A lysine flanked by alanines sits at the middle of a helical site on the target, a STAS domain-containing protein from Shimia. Its long side chain offers a binder both a hydrocarbon stem to lie against and a positive charge to pair with.

Target sequence: MPASFRIQKPNGFVYVQYSGLVVVQDTKDIFAQYLQHPDYAPGQKHLVDFSKVTGWDADYTELMAMQAKKAAAFMGHASQTLIVYYAPNDLSRSIAQMAVNSWEPFPAVVPVIQDTREAALSILGLENSEVSEILD

Starting nanobody: QVQLVESGGGVVQPGRSLRLSCAASGFTLSSFYSGWYRQAPGKQRELVASIFEEVGYINYADSVKGRFTISRDNSKNTMYLQMNSLKPEDTAVYYCATEDFSGGKVTDYWGQGTQVTVSS

In silico complex, binder last:
């Protein structure tokens, strides 16, 4: 389970967690599942947890292609999609910075990096007490 | 039924041009990430150009930038690759492809391919 997600529908909140070596196919697979999930709704905000990632095995061209596919799904909604990357160490920050850079051509997404979970939730307008049951 | 059919390949001399076409049926091409790929003998398939016009995305491989242009005609549901200043290293089978995320899984659709040969 190198990639997973959970939805907390009342808060419009999606928690995405990666672990180990990240490959683009894992992101494609969970994104396809997300779009068909019964709790999916337009405009949901995302926390992407990179704290358990140990590597990235994809080039920037593959990442850009994936972000284009995500942007197409997000553009059908009234507002921009907020994605906060939780990146508490040097490796996760490097991966998160690559992800942020790859969103530059796609204004449908507003990407942000934070190095603590509390700060990441604060950007999303949430407190730990509101979402603790879906965080690990 | 989703189908992609490439055409326009052939044998040409270096420095000449070709225009490849990819006619799509069973879906609306403009609503999907699509691209041209190529595979030379003994090599891995590589991305040549991709387009997702809804999000304003176009990308080219470094080896073809400034020489190739990807485009679409939405009234014909057709994607094109204009290939100018062709070189022997552009010799390959060219494929059009699209990715569909709508089934709860990723599904890739590929054409049958069209041969481009650049030689004197």
């Amino acid at each position: 389970m190198p990639a997973s997600f959970r939805i907390q529908k009342p808060n419009g909140f999606v928690y995405v967690q990666y672990s180990g070596l990240v490959v683009v196919q894992d992101t494609k697979d969970i994104f396809a599942q997300y779009l068909q999930h019964p709790d999916y709704a337009p405009g949901q905000k995302h926390l992407v947890d990179f704290s358990k990632v140990t590597g990235w095995d994809a080039d920037y061209t593959e990442l850009m292609a994936m972000q284009a596919k995500k942007a197409a799904a997000f553009m059908g909604h009234a507002s921009q999609t907020l994605i906060v990357y939780y990146a508490p160490n040097d490796l996760s920050r490097s991966i998160a910075q690559m992800a942020v850079n790859s969103w530059e051509p796609f204004p449908a997404v507003v990407p942000v990096i934070q190095d603590t979970r509390e700060a990441a939730l604060s950007i999303l307008g949430l407190e730990n007490s509101e979402v603790s049951e879906i965080l690990d | 039924q989703v189908q992609l059919v490439e055409s326009g390949g052939g044998v040409v001399q270096p420095g000449r041009s070709l225009r490849l076409s990819c006619a799509a049926s069973g879906f609306t091409l403009s609503s999907f990430y699509s691209g041209w790929y190529r595979q030379a003998p003994g090599k891995q398939r590589e991305l040549v150009a991709s387009i997702f016009e809804e999000v304003g995305y176009i990308n080219y491989a470094d080896s073809v930038k400034g020489r190739f242009t990807i485009s679409r005609d939405n009234s014909k549901n057709t994607m094109y690759l204009q290939m100018n200043s062709l070189k022997p290293e552009d010799t390959a089978v060219y494929y059009c492809a699209t990715e569909d995320f709508s089934g709860g899984k990723v599904t890739d659709y590929w054409g049958q391919g069209t041969q481009v040969t650049v030689s004197s």

Every structure and outcome here is computed, and none has been confirmed by experiment. Numbering runs sequentially along each chain, not by an antibody scheme.

That lysine is Lys69. At the start, the binder's CDR3 loop sends Glu99 into salt bridges with it and with target Lys28, and Phe101 settles alongside. Tyr33 of CDR1 lies close by, while Phe52, Val55 and Tyr57 of CDR2 cover the alanine-rich helix.

The first mutant is Y33F/N59Y. Tyr33 rests on target Ala65 and Lys69, and Asn59, in CDR2, only grazes target Thr61. The paired change seems to help predicted binding, and it becomes the incumbent. Phe33 keeps the same partners, suggesting that the hydroxyl is dispensable, and Tyr59 now leans on Thr61. The larger ring at 59 may add buried surface, though either change could be responsible.

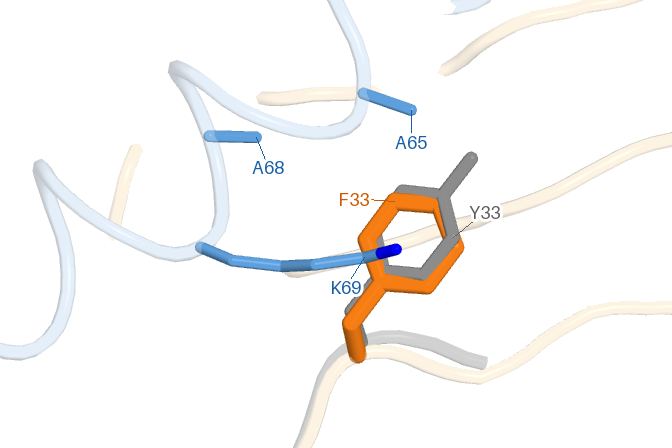
Y33F, with the old side chain in gray, the new one in orange, and target Ala65, Ala68 and Lys69 in blue. Only one of the repeated predictions is pictured each time, with dashes for its possible hydrogen bonds; some don't hold up in repeat predictions, and the text doesn't count them.

Y59W/E99I alters the ring on target Thr61 and the glutamate bridging target Lys28 and Lys69. This mutant is predicted to be a much weaker binder than the incumbent. It has no reliable placement on the target, so its contacts cannot be read. Isoleucine cannot pair with the lysines, a plausible cause, although tryptophan's bulk may contribute.

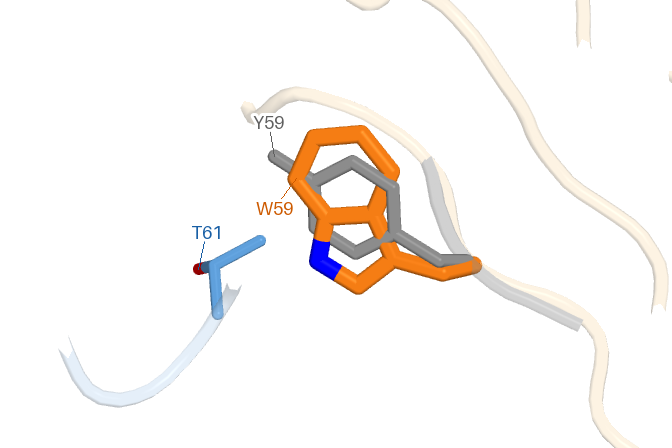
Y59W near target Thr61, overlaid on the incumbent's pose.

F33Y/E54I/G103S restores the hydroxyl beside target Ala65 and Lys69. It also replaces Glu54 in CDR2 and Gly103 in CDR3, which brush target Met75 and Gln36 respectively. Relative to the incumbent, it is expected to bind worse. Its position on the target is uncertain, and the old contacts offer no clear explanation.

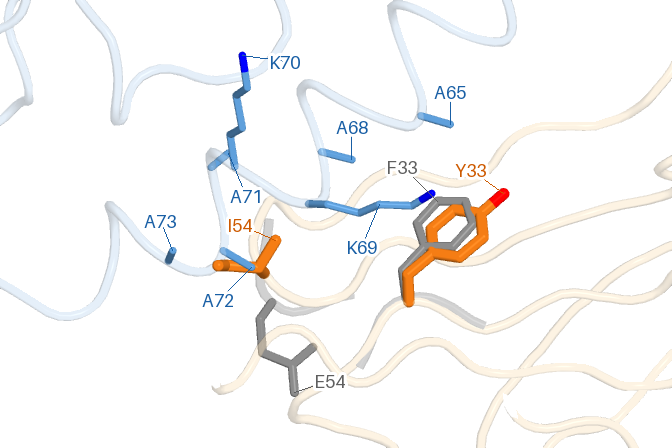
F33Y and E54I on the incumbent's pose, along the target helix from Ala65 to Ala73.

In Y57R/E99A/S102A, the outgoing Tyr57 covers target Met64, Ala65, Ala68 and Phe106, Glu99 pairs with the lysines, and Ser102 has a backbone hydrogen bond to target Gln36. As modelled, the mutant binds far less strongly than the incumbent. No dependable complex emerges. Removing an acid and adding a base probably suits this lysine-bearing site poorly, and aromatic packing is given up too.

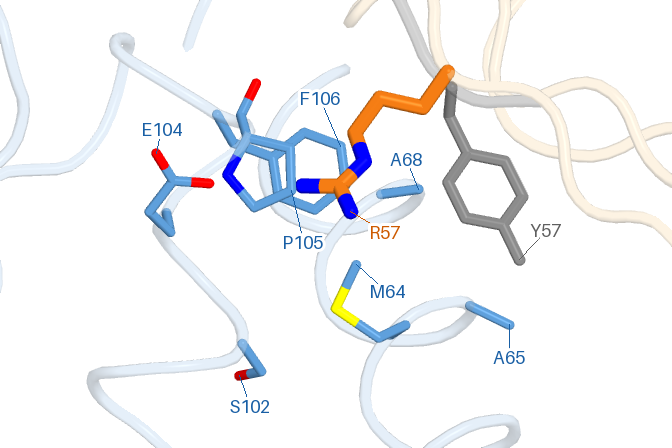
Y57R on the incumbent's pose, near target Met64, Ala65, Ala68 and Phe106.

F33P/E54V/S102N replaces the ring on target Ala65 and Lys69, the glutamate skimming Met75, and the serine bonded to Gln36. The combined change seems to hurt predicted binding badly. The binding geometry is unresolved. Proline removes the aromatic surface and may distort CDR1, but its share of the loss is unknown.

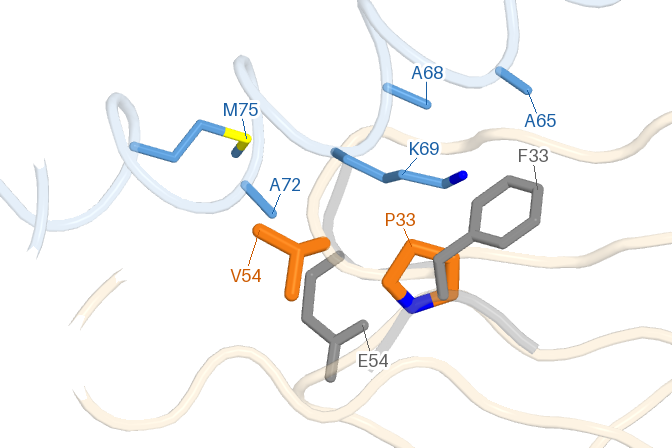
F33P and E54V on the incumbent's pose, with target Ala65, Lys69 and Met75.

Y57F/E99R takes the hydroxyl off the ring beside target Met64 and Phe106 and reverses the charge facing Lys28 and Lys69. The mutant is computed to be a far weaker binder than the incumbent. It finds no convincing fit. Repulsion between arginine and the lysines is the likelier cause, so little is learned about Phe57.

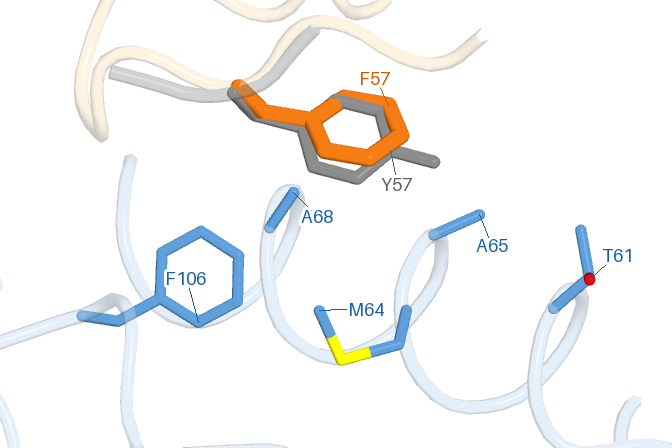
Y57F overlaid on the incumbent's pose, beside target Met64, Ala68 and Phe106.

F52Y/E99D adds a hydroxyl to the ring lying on target Lys69 and Ala72, and shortens the acid that reaches Lys28 and Lys69. Relative to the incumbent, it is predicted to bind much worse. Its contacts are undetermined. Since aspartate keeps the charge, either reach matters at 99, or a polar tip is unwelcome at 52, or both.

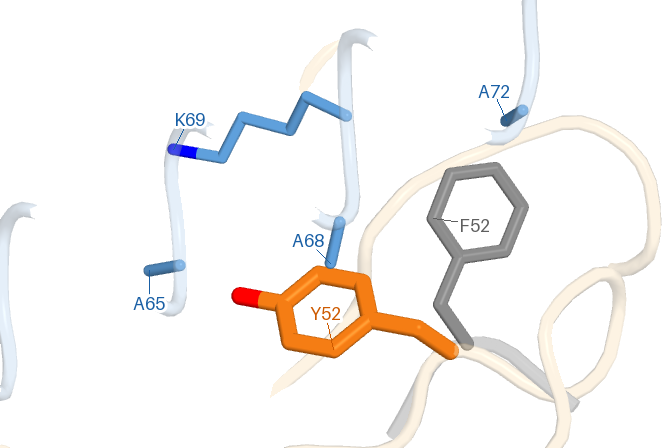
F52Y on the incumbent's pose, near target Ala68, Lys69 and Ala72.

F101L/S102A/G103Y rewrites a stretch of CDR3. Phe101 nestles among target Lys28, Phe31, Ala32, Met66 and Lys69, while Ser102 bonds to target Gln36 and Gly103 just reaches it. In the prediction, the mutant binds far less strongly than the incumbent. It cannot be placed with confidence. Leucine may underfill the hollow, and tyrosine may crowd the loop.

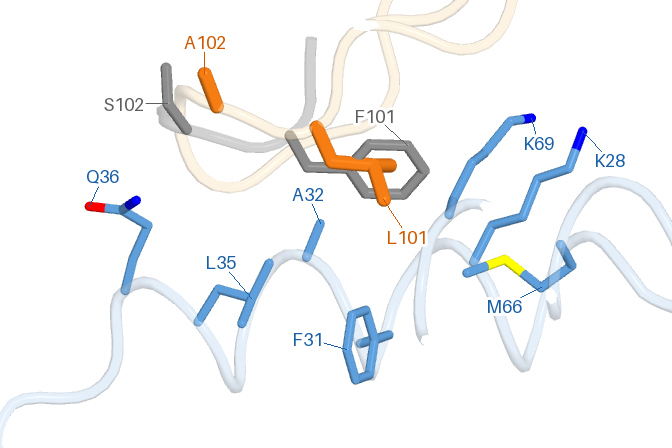
F101L and S102A among target Phe31, Ala32, Gln36, Met66 and Lys69.

F33Y/Y57V/G104E changes the ring on target Ala65 and Lys69, the ring on Met64 and Phe106, and a CDR3 glycine lightly touching Ala32, Gln33 and Gln36. Together these seem to hurt predicted binding severely. No trustworthy arrangement results. Valine probably covers too little of the hydrophobic patch, though the other changes may also cost something.

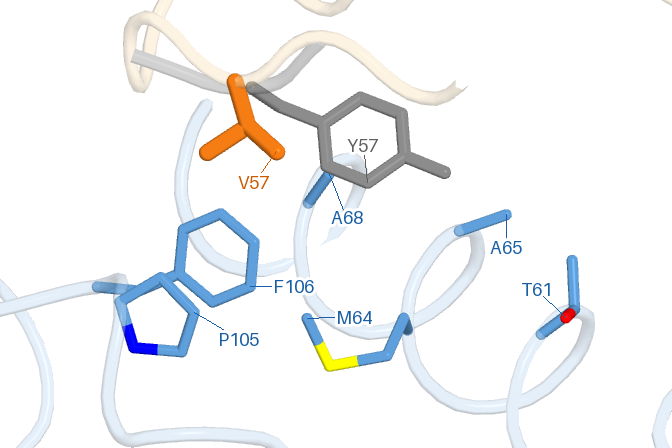
Y57V laid onto the incumbent's pose, by target Met64, Ala68 and Phe106.

E54I/G104V puts branched hydrophobic side chains at marginal contacts, the first by target Met75 and the second by Ala32, Gln33 and Gln36. This mutant is expected to be a weaker binder than the incumbent. Where it sits is unclear. Position 104 may lack room for valine or favor a backbone shape that comes easily to glycine.

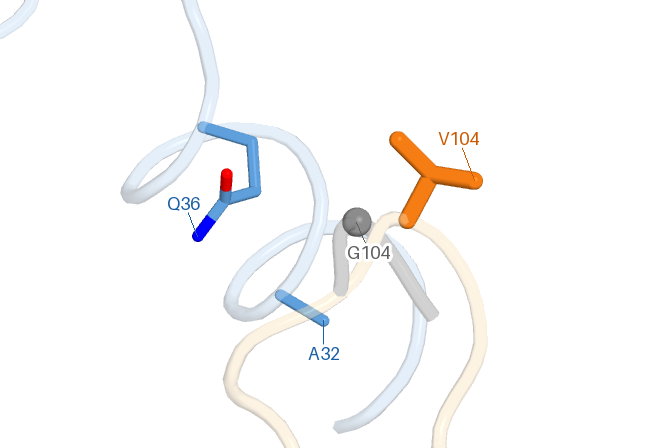
G104V beside target Ala32 and Gln36.

Y59S/S102Y/G104N shrinks the residue on target Thr61 and enlarges both the serine bonded to Gln36 and the glycine near Ala32. Relative to the incumbent, it is computed to bind far worse. Its new contacts cannot be assigned. Lost packing at 59 and crowding in CDR3 are both reasonable explanations.

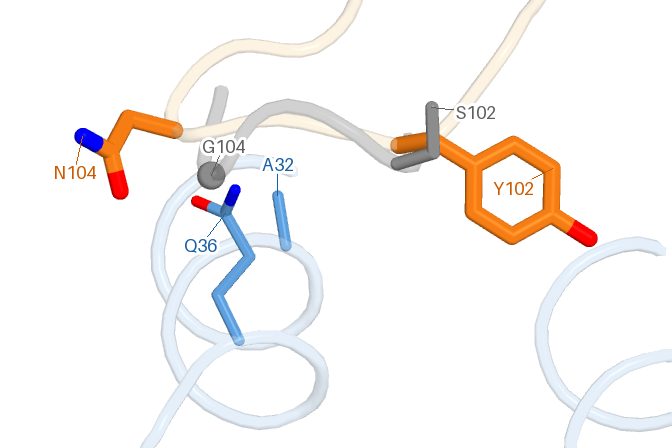
G104N and S102Y with target Ala32 and Gln36.

F52I/Y59R/G104Y replaces the ring on target Lys69 and Ala72, the ring on Thr61, and the glycine bordering Gln36. The modelled mutant binds much less strongly than the incumbent. It settles into no reliable orientation. Added positive charge, bulk at 104 or isoleucine's branching near the backbone could each be responsible.

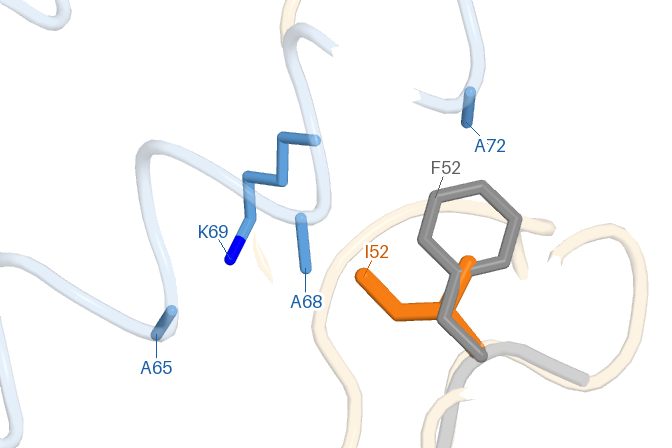
F52I facing target Ala65, Ala68, Lys69 and Ala72.

F101M/S102D exchanges the ring lodged by target Phe31 and Met66 and the serine bonded to Gln36. The double change seems to hurt predicted binding greatly. The complex is poorly defined. Flexible methionine may fill the hollow less well than a rigid ring, although aspartate could also disturb the loop.

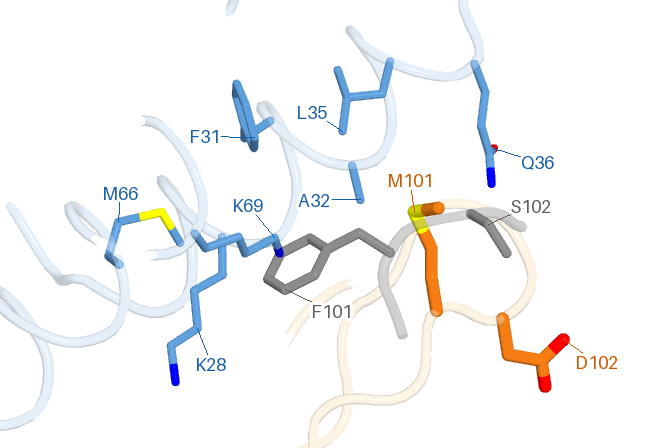
F101M and S102D near target Lys28, Phe31, Gln36 and Met66.

F33Y/G103S adds a hydroxyl over target Ala65 and Lys69 and a small polar side chain where glycine grazes Gln36. The mutant is predicted to be a much weaker binder than the incumbent. Its placement is doubtful, and the old contacts do not explain so large a loss. The same pair fares less badly with E54I, hinting that Ile54 is not the liability in that earlier mutant.

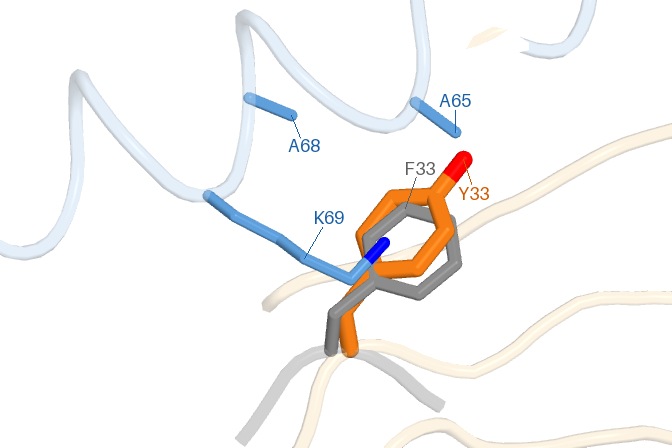
F33Y against target Ala65, Ala68 and Lys69.

Y57N/Y59F/G104S alters the tyrosine on target Met64 and Phe106, the tyrosine on Thr61, and the glycine skirting Ala32 and Gln36. Relative to the incumbent, it is expected to bind worse. No firm set of contacts emerges. Small, polar asparagine is plausibly a poor match for the hydrophobic patch, but it is not tested alone.

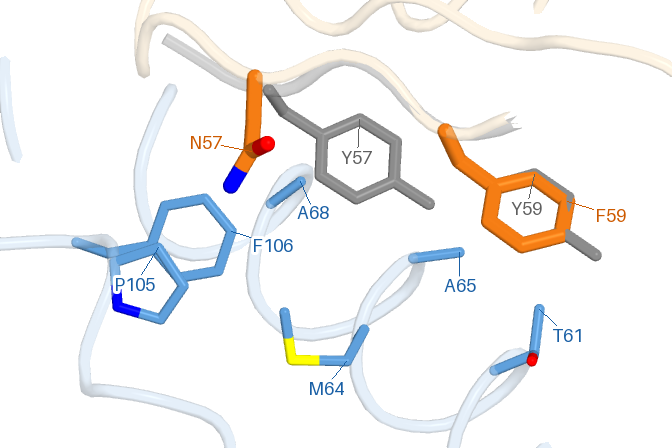
Y57N and Y59F on the incumbent's pose, with target Thr61, Met64 and Phe106.

F52L changes only the CDR2 ring resting on target Lys69 and Ala72. In the prediction, the mutant binds more strongly than the incumbent, and it takes over, carrying Y33F/N59Y along. Leu52 keeps Ala72 and trades Lys69 for Ala68. A smaller aliphatic side chain probably fits more comfortably over these alanines, so the loss of an aromatic ring is unlikely by itself to explain the mutant containing F52I.

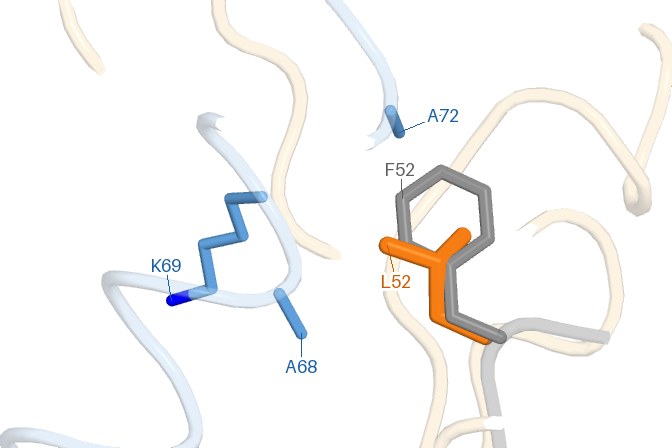
F52L beside target Ala68, Lys69 and Ala72.

In Y57F/G103P/D108E, the old Tyr57 lies on target Met64, Ala65, Ala68 and Phe106, Gly103 brushes target Gln36, and Asp108 in CDR3 has no steady partner. The combined change seems to help predicted binding greatly, and it becomes the incumbent. Phe57 holds the same patch, Pro103 meets target Tyr40, and Glu108 forms a salt bridge with target Lys28. Elsewhere, framework Leu47 gains target Thr61 and Glu62, Tyr59 gains target Met64, and Val106 leaves target Lys28. Glutamate's extra methylene probably supplies the reach, and proline may stiffen the loop, but no single change can take the credit. That Phe57 is tolerated here points further to Arg99 as the trouble in Y57F/E99R.

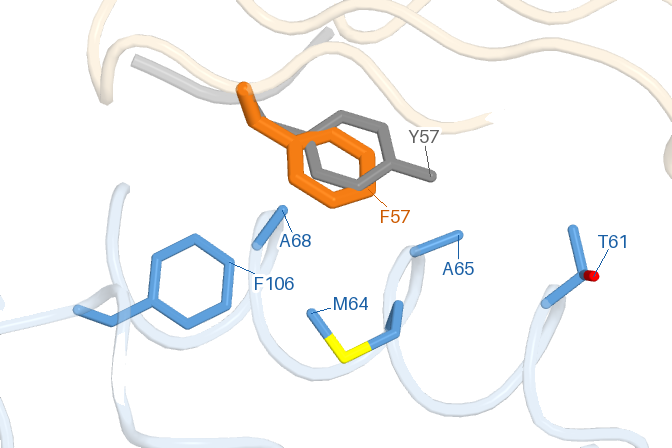
Y57F among target Thr61, Met64, Ala65, Ala68 and Phe106.

The best design overall is this last mutant, Y33F/F52L/Y57F/N59Y/G103P/D108E relative to the start. It has a confidently modelled interface and is predicted to bind far better than the starting nanobody.

Final sequence: QVQLVESGGGVVQPGRSLRLSCAASGFTLSSFFSGWYRQAPGKQRELVASILEEVGFIYYADSVKGRFTISRDNSKNTMYLQMNSLKPEDTAVYYCATEDFSPGKVTEYWGQGTQVTVSS

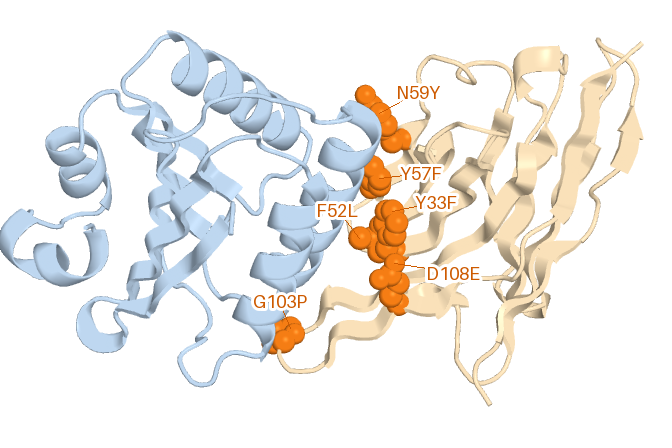
The final complex, with the target in pale blue, the binder in pale orange and the side chains that differ from the start as orange spheres.

For this target, the predictions favor hydrophobic cover over the helices and long acidic side chains at the lysines. Binder Glu99 pairs with target Lys28 and Lys69, binder Glu108 joins it at Lys28, and binder Phe101 fills the hollow by target Phe31, Leu35 and Met66. Along the alanine-rich helix, the favored binder residues are phenylalanine at 33 and 57, leucine at 52 and tyrosine at 59, supported by Leu47 and Val55, which are never varied. In CDR3, Pro103 lies on target Tyr40, and Gly104 makes a main-chain hydrogen bond with target Leu35.

The predictions disfavor removing, shortening or reversing the acid at 99, giving up the ring at 57 or 101, and replacing Ser102 or Gly104. Each of those cautions comes from mutants with several changes, so each is less certain than the preference for leucine over phenylalanine at 52.